A nanobody against a DUF190 domain-containing protein from Aciditerrimonas ferrireducens

A glutamate projects from the middle of a helix on this target, with an arginine one turn back and small or greasy side chains around it. That helix, with neighbouring strand and loop residues, is the site the nanobody covers. All structures and binding effects here are computed, and none is measured at the bench.

Target sequence: MATAVERRGGECERARRLVVYATEEDRVGKEPLWSWLVEQARELGLAGATVWRGVDGLGRSGRLRSDRFPDADDGFPMVVEVVDAAERIGRLLEELVAVEPDVLATLEEVDLYRPEAPSHPLDESGDH

Starting nanobody: EVQLVESGGGLVQAGGSLRLSCVASGITDSSNAMAWYRQPPGNERDWVATIARDRTRYADSVKGRFTVSRDNAKNTLYLQMNSLEPEDTATYYCWDYRHLIWGQGTLVTVSS

The two are predicted to dock like this:
């Protein structure tokens, strides 16, 4: 019988939110920065990362690619958001800082709400 | 619990030097990325220097004058500050990227 971890419904946990404001053209070597970040999060065991493509923005050069300025050199804005325990966010931040990206990032304390897992009568199935 | 304590600040004349220390306690791994920041009076906290693995980086305003280093055996981060200018006057903080914590700061005052 597999060991199950009981989850409490409605719990909030103190967590950290990292948001990285990049563009399609930001790179780590030949890889887009946003894609590299998602891979780092996966390798470090973070629960997930969300990538947003912006439709417009203002960068350090004064212009990002957008519906209004489709020829801009920086490409579309790409924002990566990760929420996780402080230790995993810290490890991800260490990886990010080591590659020296020229991007803005923000770090914030948040309460992470985890909804209750669905009930499952594991003992009735005889397998738990 | 991880704590950071800075020291070595003080009053120094322009052109002088200081070495700041940041001692980390409660750390079991001394390879974490760390940085120095500073907050001039009445202003926001500004990045100064970072050490990550074997790389160091510096803000343009301090390149060539400041050197970040560390002694992993002592869990201590250093900032060697040379050719100090009045504009370097600030409270200096160390930052631990892995543990997401700040030190309490040490004041540096550079007089002309």
């Amino acid at each position: 019988m597999a060991t199950a971890v009981e989850r409490r419904g409605g719990e909030c946990e103190r967590a950290r939110r990292l948001v990285v404001y990049a563009t399609e053209e930001d790179r780590v070597g030949k890889e887009p920065l946003w894609s590299w970040l998602v891979e780092q999060a996966r390798e470090l065991g973070l629960a997930g990362a969300t990538v947003w493509r912006g439709v417009d923005g203002l960068g350090r050069s004064g212009r990002l690619r957008s519906d209004r300025f489709p020829d801009a050199d920086d490409g579309f804005p790409m924002v990566v958001e990760v929420v996780d325990a402080a230790e995993r966010i810290g490890r991800l931040l260490e990886e990010l800082v080591a590659v020296e990206p020229d991007v803005l990032a923000t770090l914030e304390e948040v309460d992470l709400y985890r909804p209750e897992a669905p009930s499952h009568p594991l003992d009735e199935s005889g397998d738990h | 619990e991880v704590q950071l304590v800075e020291s070595g600040g003080g009053l120094v004349q322009a052109g002088g030097s200081l070495r700041l220390s940041c001692v980390a306690s409660g750390i079991t791994d001394s390879s974490n990325a760390m940085a120095w920041y500073r907050q001039p009076p009445g202003n926001e906290r500004d990045w100064v220097a970072t050490i990550a693995r074997d790389r160091t980086r510096y803000a343009d305003s301090v390149k060539g004058r400041f050197t970040v280093s560390r002694d992993n055996a002592k869990n201590t981060l250093y900032l060697q500050m040379n050719s100090l200018e009045p504009e370097d006057t600030a409270t200096y903080y160390c930052w631990d990227y892995r543990h997401l914590i700040w030190g309490q700061g040490t004041l540096v005052t550079v007089s002309s």

Numbering runs sequentially along each chain, without an antibody scheme. Replaced residues always belong to the nanobody and the partners they touch to the target. The parent sequence is the best design so far.

1. R57Y/R98L replaces two arginines. Arg57 in CDR2 forms a salt bridge with Glu100 and hydrogen-bonds to the Val97 backbone, while Arg98 in CDR3 pairs with Glu94 but sits near the like-charged Arg91. The variant is predicted to bind more favorably than the starting sequence and becomes the parent. Tyr57 hydrogen-bonds to the Ala98 backbone and rests against Ala98 and Pro101, and Leu98 lies across Gly90, Arg91 and Glu94. The nanobody's Trp47 also reaches the target's Pro101 and Asp102. Added nonpolar contact and relief of repulsion plausibly outweigh the lost salt bridges, though the two replacements cannot be credited separately.

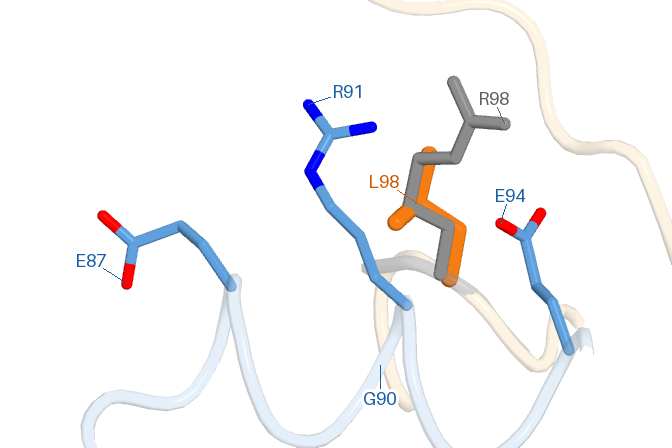
R98L beside target Gly90, Arg91 and Glu94, with the old side chain gray, the new one orange and target residues blue. Each close-up shows one of several predicted models, with close polar atoms joined by dashes; the description keeps to bonds found in a majority of the models.

2. D29S/Y57M/Y97D alters Asp29 in CDR1, which pairs with Arg91, along with Tyr57 at Ala98 and Pro101 and Tyr97 in CDR3, which covers Leu93 and Val97. Predicted binding is far inferior to the parent's. No reliable placement emerges, so the cause is uncertain, but an aspartate would suit that hydrophobic patch poorly.

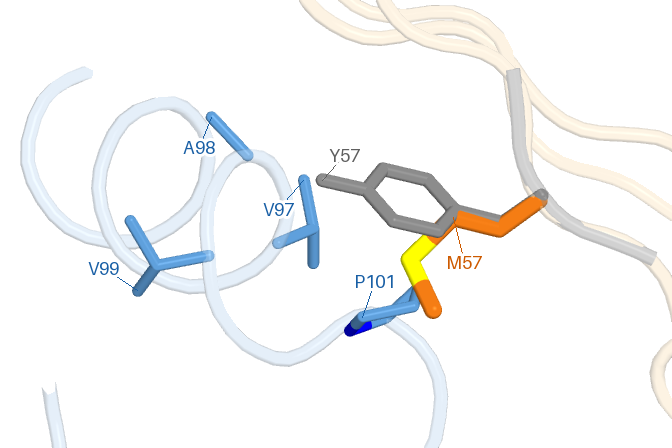
Y57M, laid onto the earlier pose, near target Val97, Ala98 and Pro101.

3. N32R/R53N changes Asn32 in CDR1, which holds Glu94 through a backbone hydrogen bond, and Arg53 in CDR2, the partner of Glu95. Binding is expected to stay about level, and the parent is kept. Arg32 forms salt bridges with Glu94 and Glu95 but approaches Arg91, Asn53 only grazes Ala98, and the nanobody's Ser31 loses its bond to Glu94. Gains and losses seem to cancel.

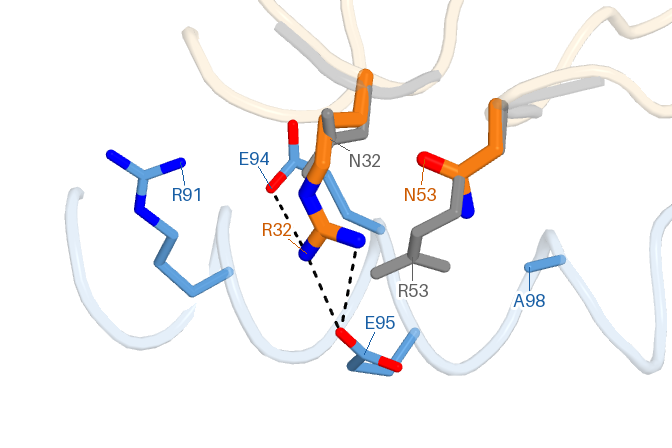
N32R/R53N with target Arg91, Glu94, Glu95 and Ala98.

4. R55K/Y57L/L98R involves Arg55 in CDR2 and Tyr57, both bonded to the Ala98 backbone, and Leu98 over Gly90. Relative to the parent, modelled binding deteriorates. Lys55 keeps its bond, but Leu57 touches only Pro101. Arg98 regains the Glu94 salt bridge along with the unfavorable approach to Arg91, and the nanobody's Ser31 and Asn32 let go of Glu94. Any of these losses could contribute.

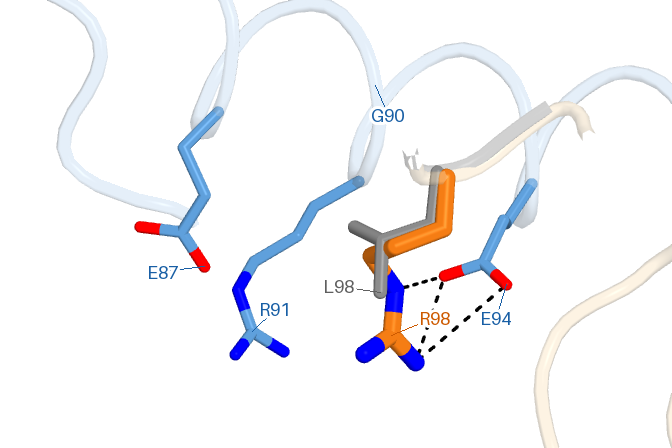
L98R against target Gly90, Arg91 and Glu94.

5. N32V/L98V puts valine at two positions that touch Glu94. The predicted affinity trails the parent's by a wide margin. The complex cannot be modelled with confidence, so I can only suggest that the shorter Val98 covers less helix, or that branching at position 32 disturbs CDR1.

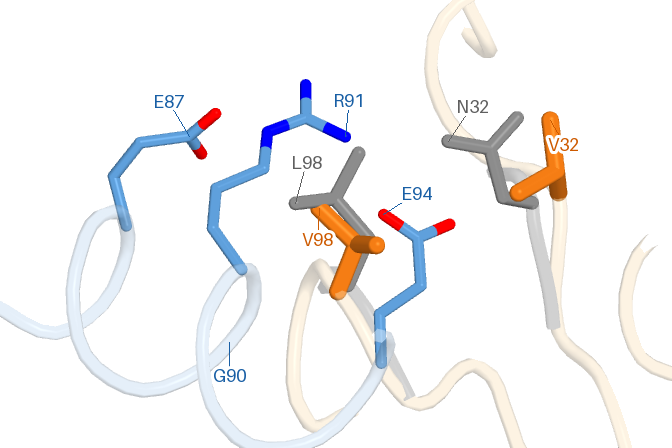
L98V and N32V near target Gly90, Arg91 and Glu94.

6. Y57N/L100N replaces the tyrosine at Ala98 and Pro101 and the CDR3 leucine that meets Arg16 and Ala86. The variant is predicted to bind far less favorably than the parent. Asn57 finds no lasting partner, and Asn100 merely brushes Leu107. Short polar side chains apparently leave both ends of the site uncovered.

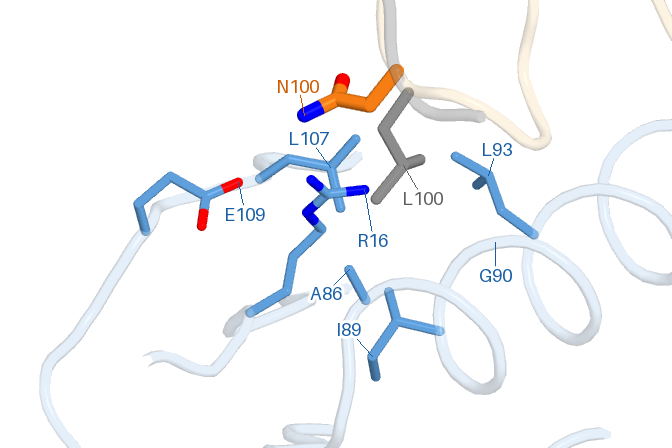
L100N among target Arg16, Ala86, Leu93 and Leu107.

7. R55K/W95F/L98Q changes Arg55 at the Ala98 backbone, Trp95 in CDR3 against Leu107, and Leu98 on the helix. Set against the parent, its computed binding is much weaker. Lys55 now hardly reaches Ala98, Phe95 only skims Leu93 and Leu107, and Gln98 retains just Glu94. Contact thins at all three positions, which probably explains the drop.

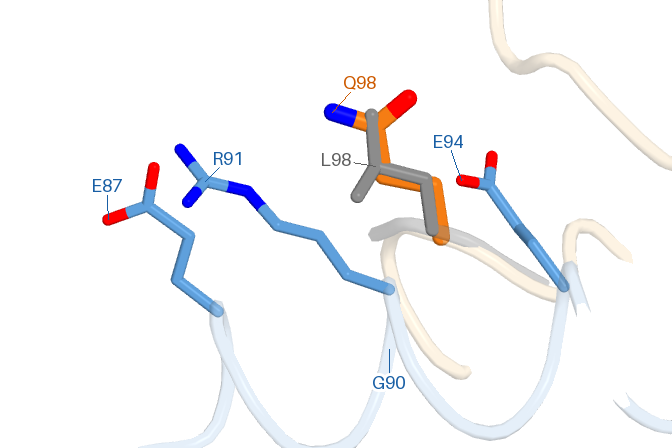
L98Q beside target Gly90, Arg91 and Glu94.

8. S31N/Y57E/L98P alters Ser31 in CDR1, hydrogen-bonded to Glu94, together with the Tyr57 and Leu98 contacts on the helix and following loop. Binding is expected to fall sharply from the parent's level. There is no trustworthy pose to inspect. Glu57 would bring negative charge toward an already acidic loop, and proline could distort CDR3.

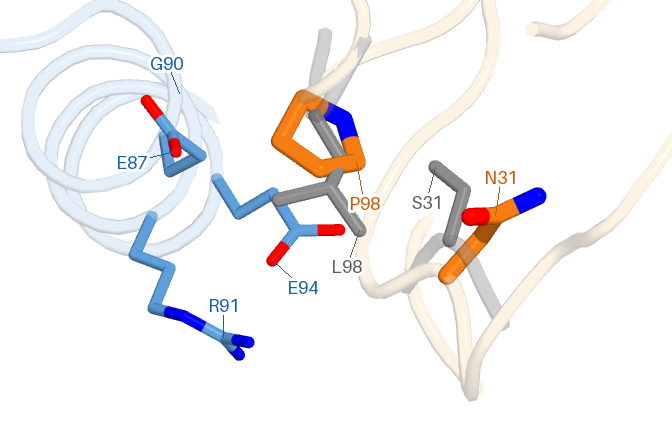
L98P and S31N, laid onto the earlier pose, near target Gly90, Arg91 and Glu94.

9. N32H/Y57D replaces Asn32 at Glu94 and Tyr57 at Ala98 and Pro101. Predicted binding deteriorates greatly relative to the parent. The models give no dependable arrangement, though aspartate seems a poor substitute for a ring lying on proline, particularly with the target's Glu100 and Asp102 nearby.

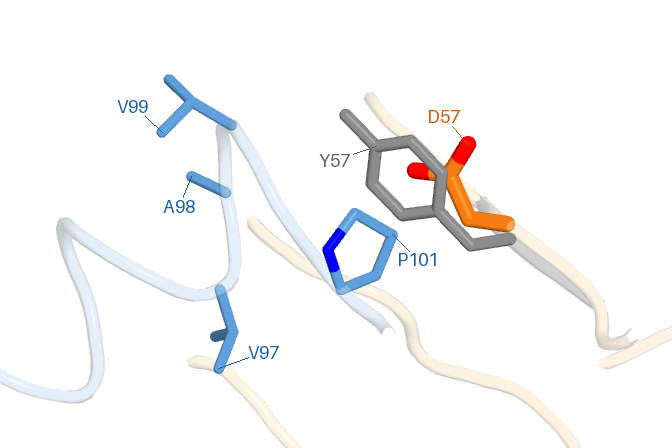
Y57D near target Val97, Ala98 and Pro101.

10. T50I/R53K/L100M changes Thr50 in CDR2, which scarcely reaches Val97 and Pro101, Arg53 at Glu95, and Leu100 at Arg16 and Ala86. The computed affinity exceeds the parent's, and this variant becomes the new parent. Ile50 sits firmly against Val97 and Pro101, and Lys53 preserves the salt bridge. Met100 keeps leucine's partners and extends to Ile89, Leu93 and Leu107, as a longer, flexible side chain can. New hydrogen bonds also link the nanobody's Ser30, Ala33 and Trp47 to the target's Arg91, Glu94 and Asp102, respectively. Better filling of two hydrophobic patches is the likely reason, although no replacement is tested alone.

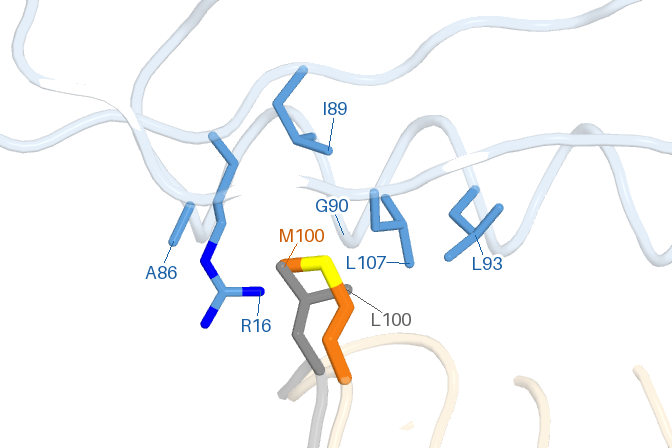
L100M among target Arg16, Ala86, Ile89, Leu93 and Leu107.

11. A52V/L98R/H99Y alters Ala52 in CDR2, which touches Ala98, Leu98 over Gly90, and His99 in CDR3, which has no consistent partner. The variant is predicted to bind far less favorably than the new parent. Val52 still meets Ala98, and Tyr99 only grazes Arg16. Arg98 again pairs with Glu94 at the price of nearing Arg91, while the backbone bonds from the nanobody's Ser30 and Ala33 disappear, suggesting that CDR1 is seated less well.

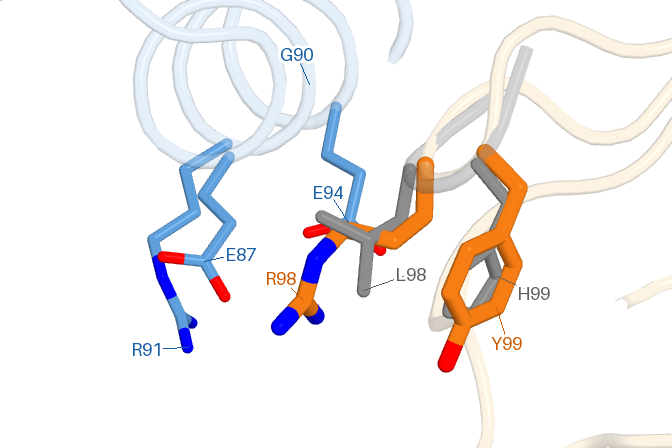
L98R and H99Y with target Gly90, Arg91 and Glu94.

12. S31D/N32L/L98I replaces three residues that all touch Glu94. Its modelled binding is much poorer than the parent's. No convincing complex forms, but Asp31 would set one carboxylate against another where serine offers a hydrogen bond. The effect of the conservative Ile98 cannot be separated out.

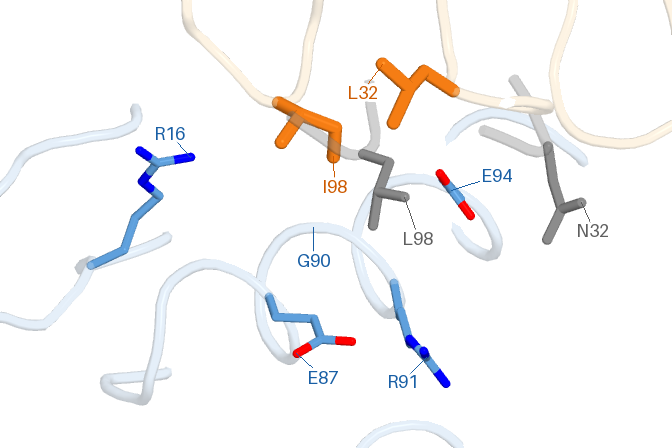
L98I and N32L near target Gly90, Arg91 and Glu94.

13. A33Y/A52T/L98F enlarges Ala33 in CDR1, which lies against Glu94 and bonds to it through the backbone, Ala52 at Ala98, and Leu98 over Gly90. Binding is expected to decrease steeply relative to the parent. The placement is too uncertain to read, but these positions lie close to the helix and may lack room for the added bulk.

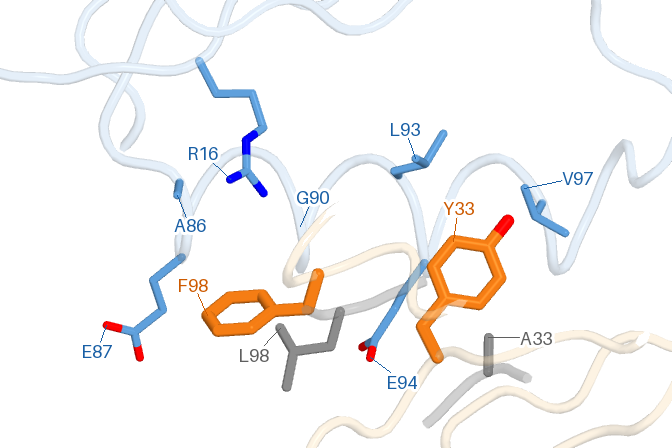
L98F and A33Y near target Gly90, Leu93, Glu94 and Val97.

14. S31H/L98E changes the serine bonded to Glu94 and the leucine spanning Gly90, Arg91 and Glu94. Against the parent, predicted binding worsens greatly. Again the models settle on no credible pose. Glu98 could in principle pair with Arg91, but it would also lie between the target's Glu87 and Glu94.

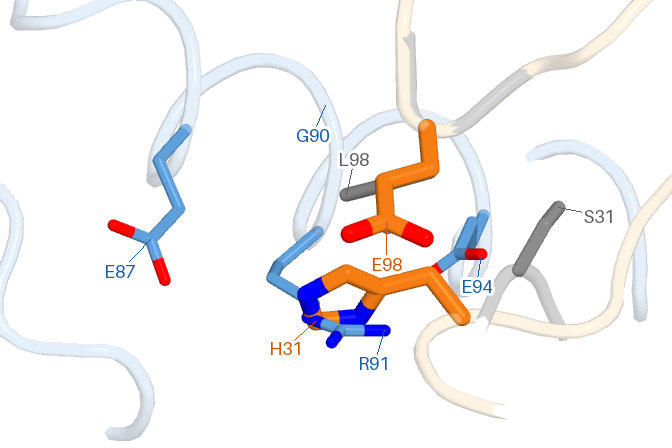
L98E and S31H, laid onto the earlier pose, near target Glu87, Arg91 and Glu94.

15. A52L/L98Y enlarges the residues facing Ala98 and Gly90. The computed affinity falls far short of the parent's. Leu52 still touches Ala98, and Tyr98 adds Glu87 to leucine's partners. However, the nanobody's Lys53 loses its salt bridge to Glu95, and its Tyr57 no longer lies against the target's Ala98. The extra bulk may push CDR2 out of position.

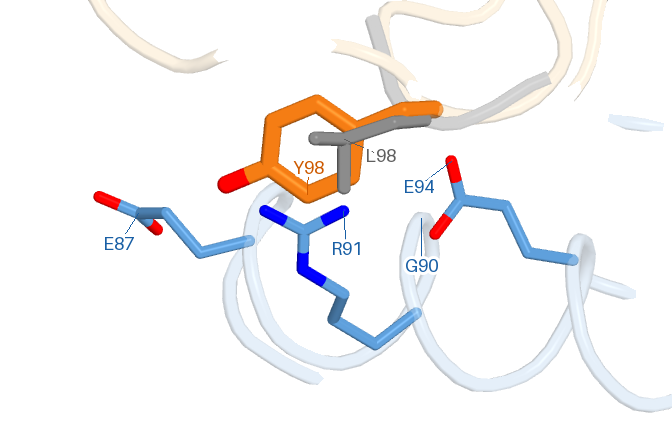
L98Y against target Glu87, Gly90, Arg91 and Glu94.

16. Y57D/M100I replaces the tyrosine at Ala98 and Pro101 and the methionine reaching Ile89 and Leu93. The variant is expected to bind far less favorably than the parent. Asp57 hardly meets Pro101, Ile100 keeps only Arg16 and Leu107, and the bond from the nanobody's Trp47 to Asp102 is gone. Both ends of the interface appear to loosen.

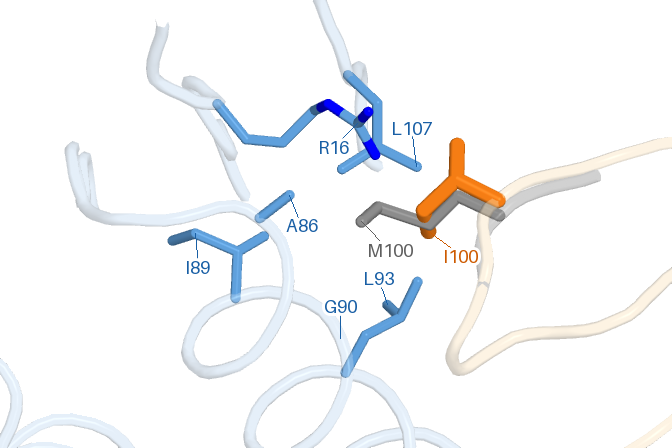
M100I among target Arg16, Ile89, Leu93 and Leu107.

The best design comes from step 10 and carries T50I/R53K/R57Y/R98L/L100M. Its interface is modelled with confidence, and it is predicted to bind far better than the starting nanobody.

Final nanobody: EVQLVESGGGLVQAGGSLRLSCVASGITDSSNAMAWYRQPPGNERDWVAIIAKDRTYYADSVKGRFTVSRDNAKNTLYLQMNSLEPEDTATYYCWDYLHMIWGQGTLVTVSS

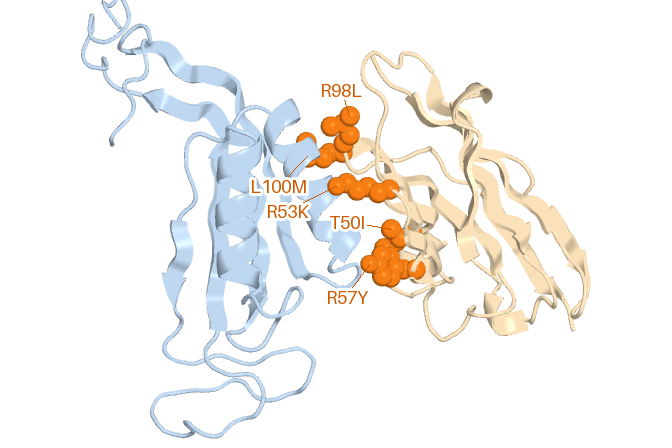
The whole final complex, with the target pale blue, the nanobody pale orange and side chains that differ from the start as orange spheres.

Since every step combines replacements, the preferences at single positions remain inferences. The predictions favor hydrogen bonds around the target's Glu94, supplied by the nanobody's Ser31 and the backbones of Asn32 and Ala33, and a positive partner for Glu95, here Lys53. On either side they favor nonpolar cover. In CDR3, Leu98 lies over the target's Gly90, Met100 reaches toward Ile89 and Leu93, and Trp95 and Tyr97 cover Leu107, Leu93 and Val97. In CDR2, Ile50 and Tyr57 meet the target's Pro101, and Tyr57 also bonds to the Ala98 backbone.

The predictions disfavor variants with acidic or short polar residues at nanobody position 57, shorter side chains at 100, or added bulk at 33 and 52. At 98, no variant that gives up leucine matches its parent, even when arginine supplies a salt bridge. The modelled site rewards close-fitting hydrophobic side chains around a polar centre.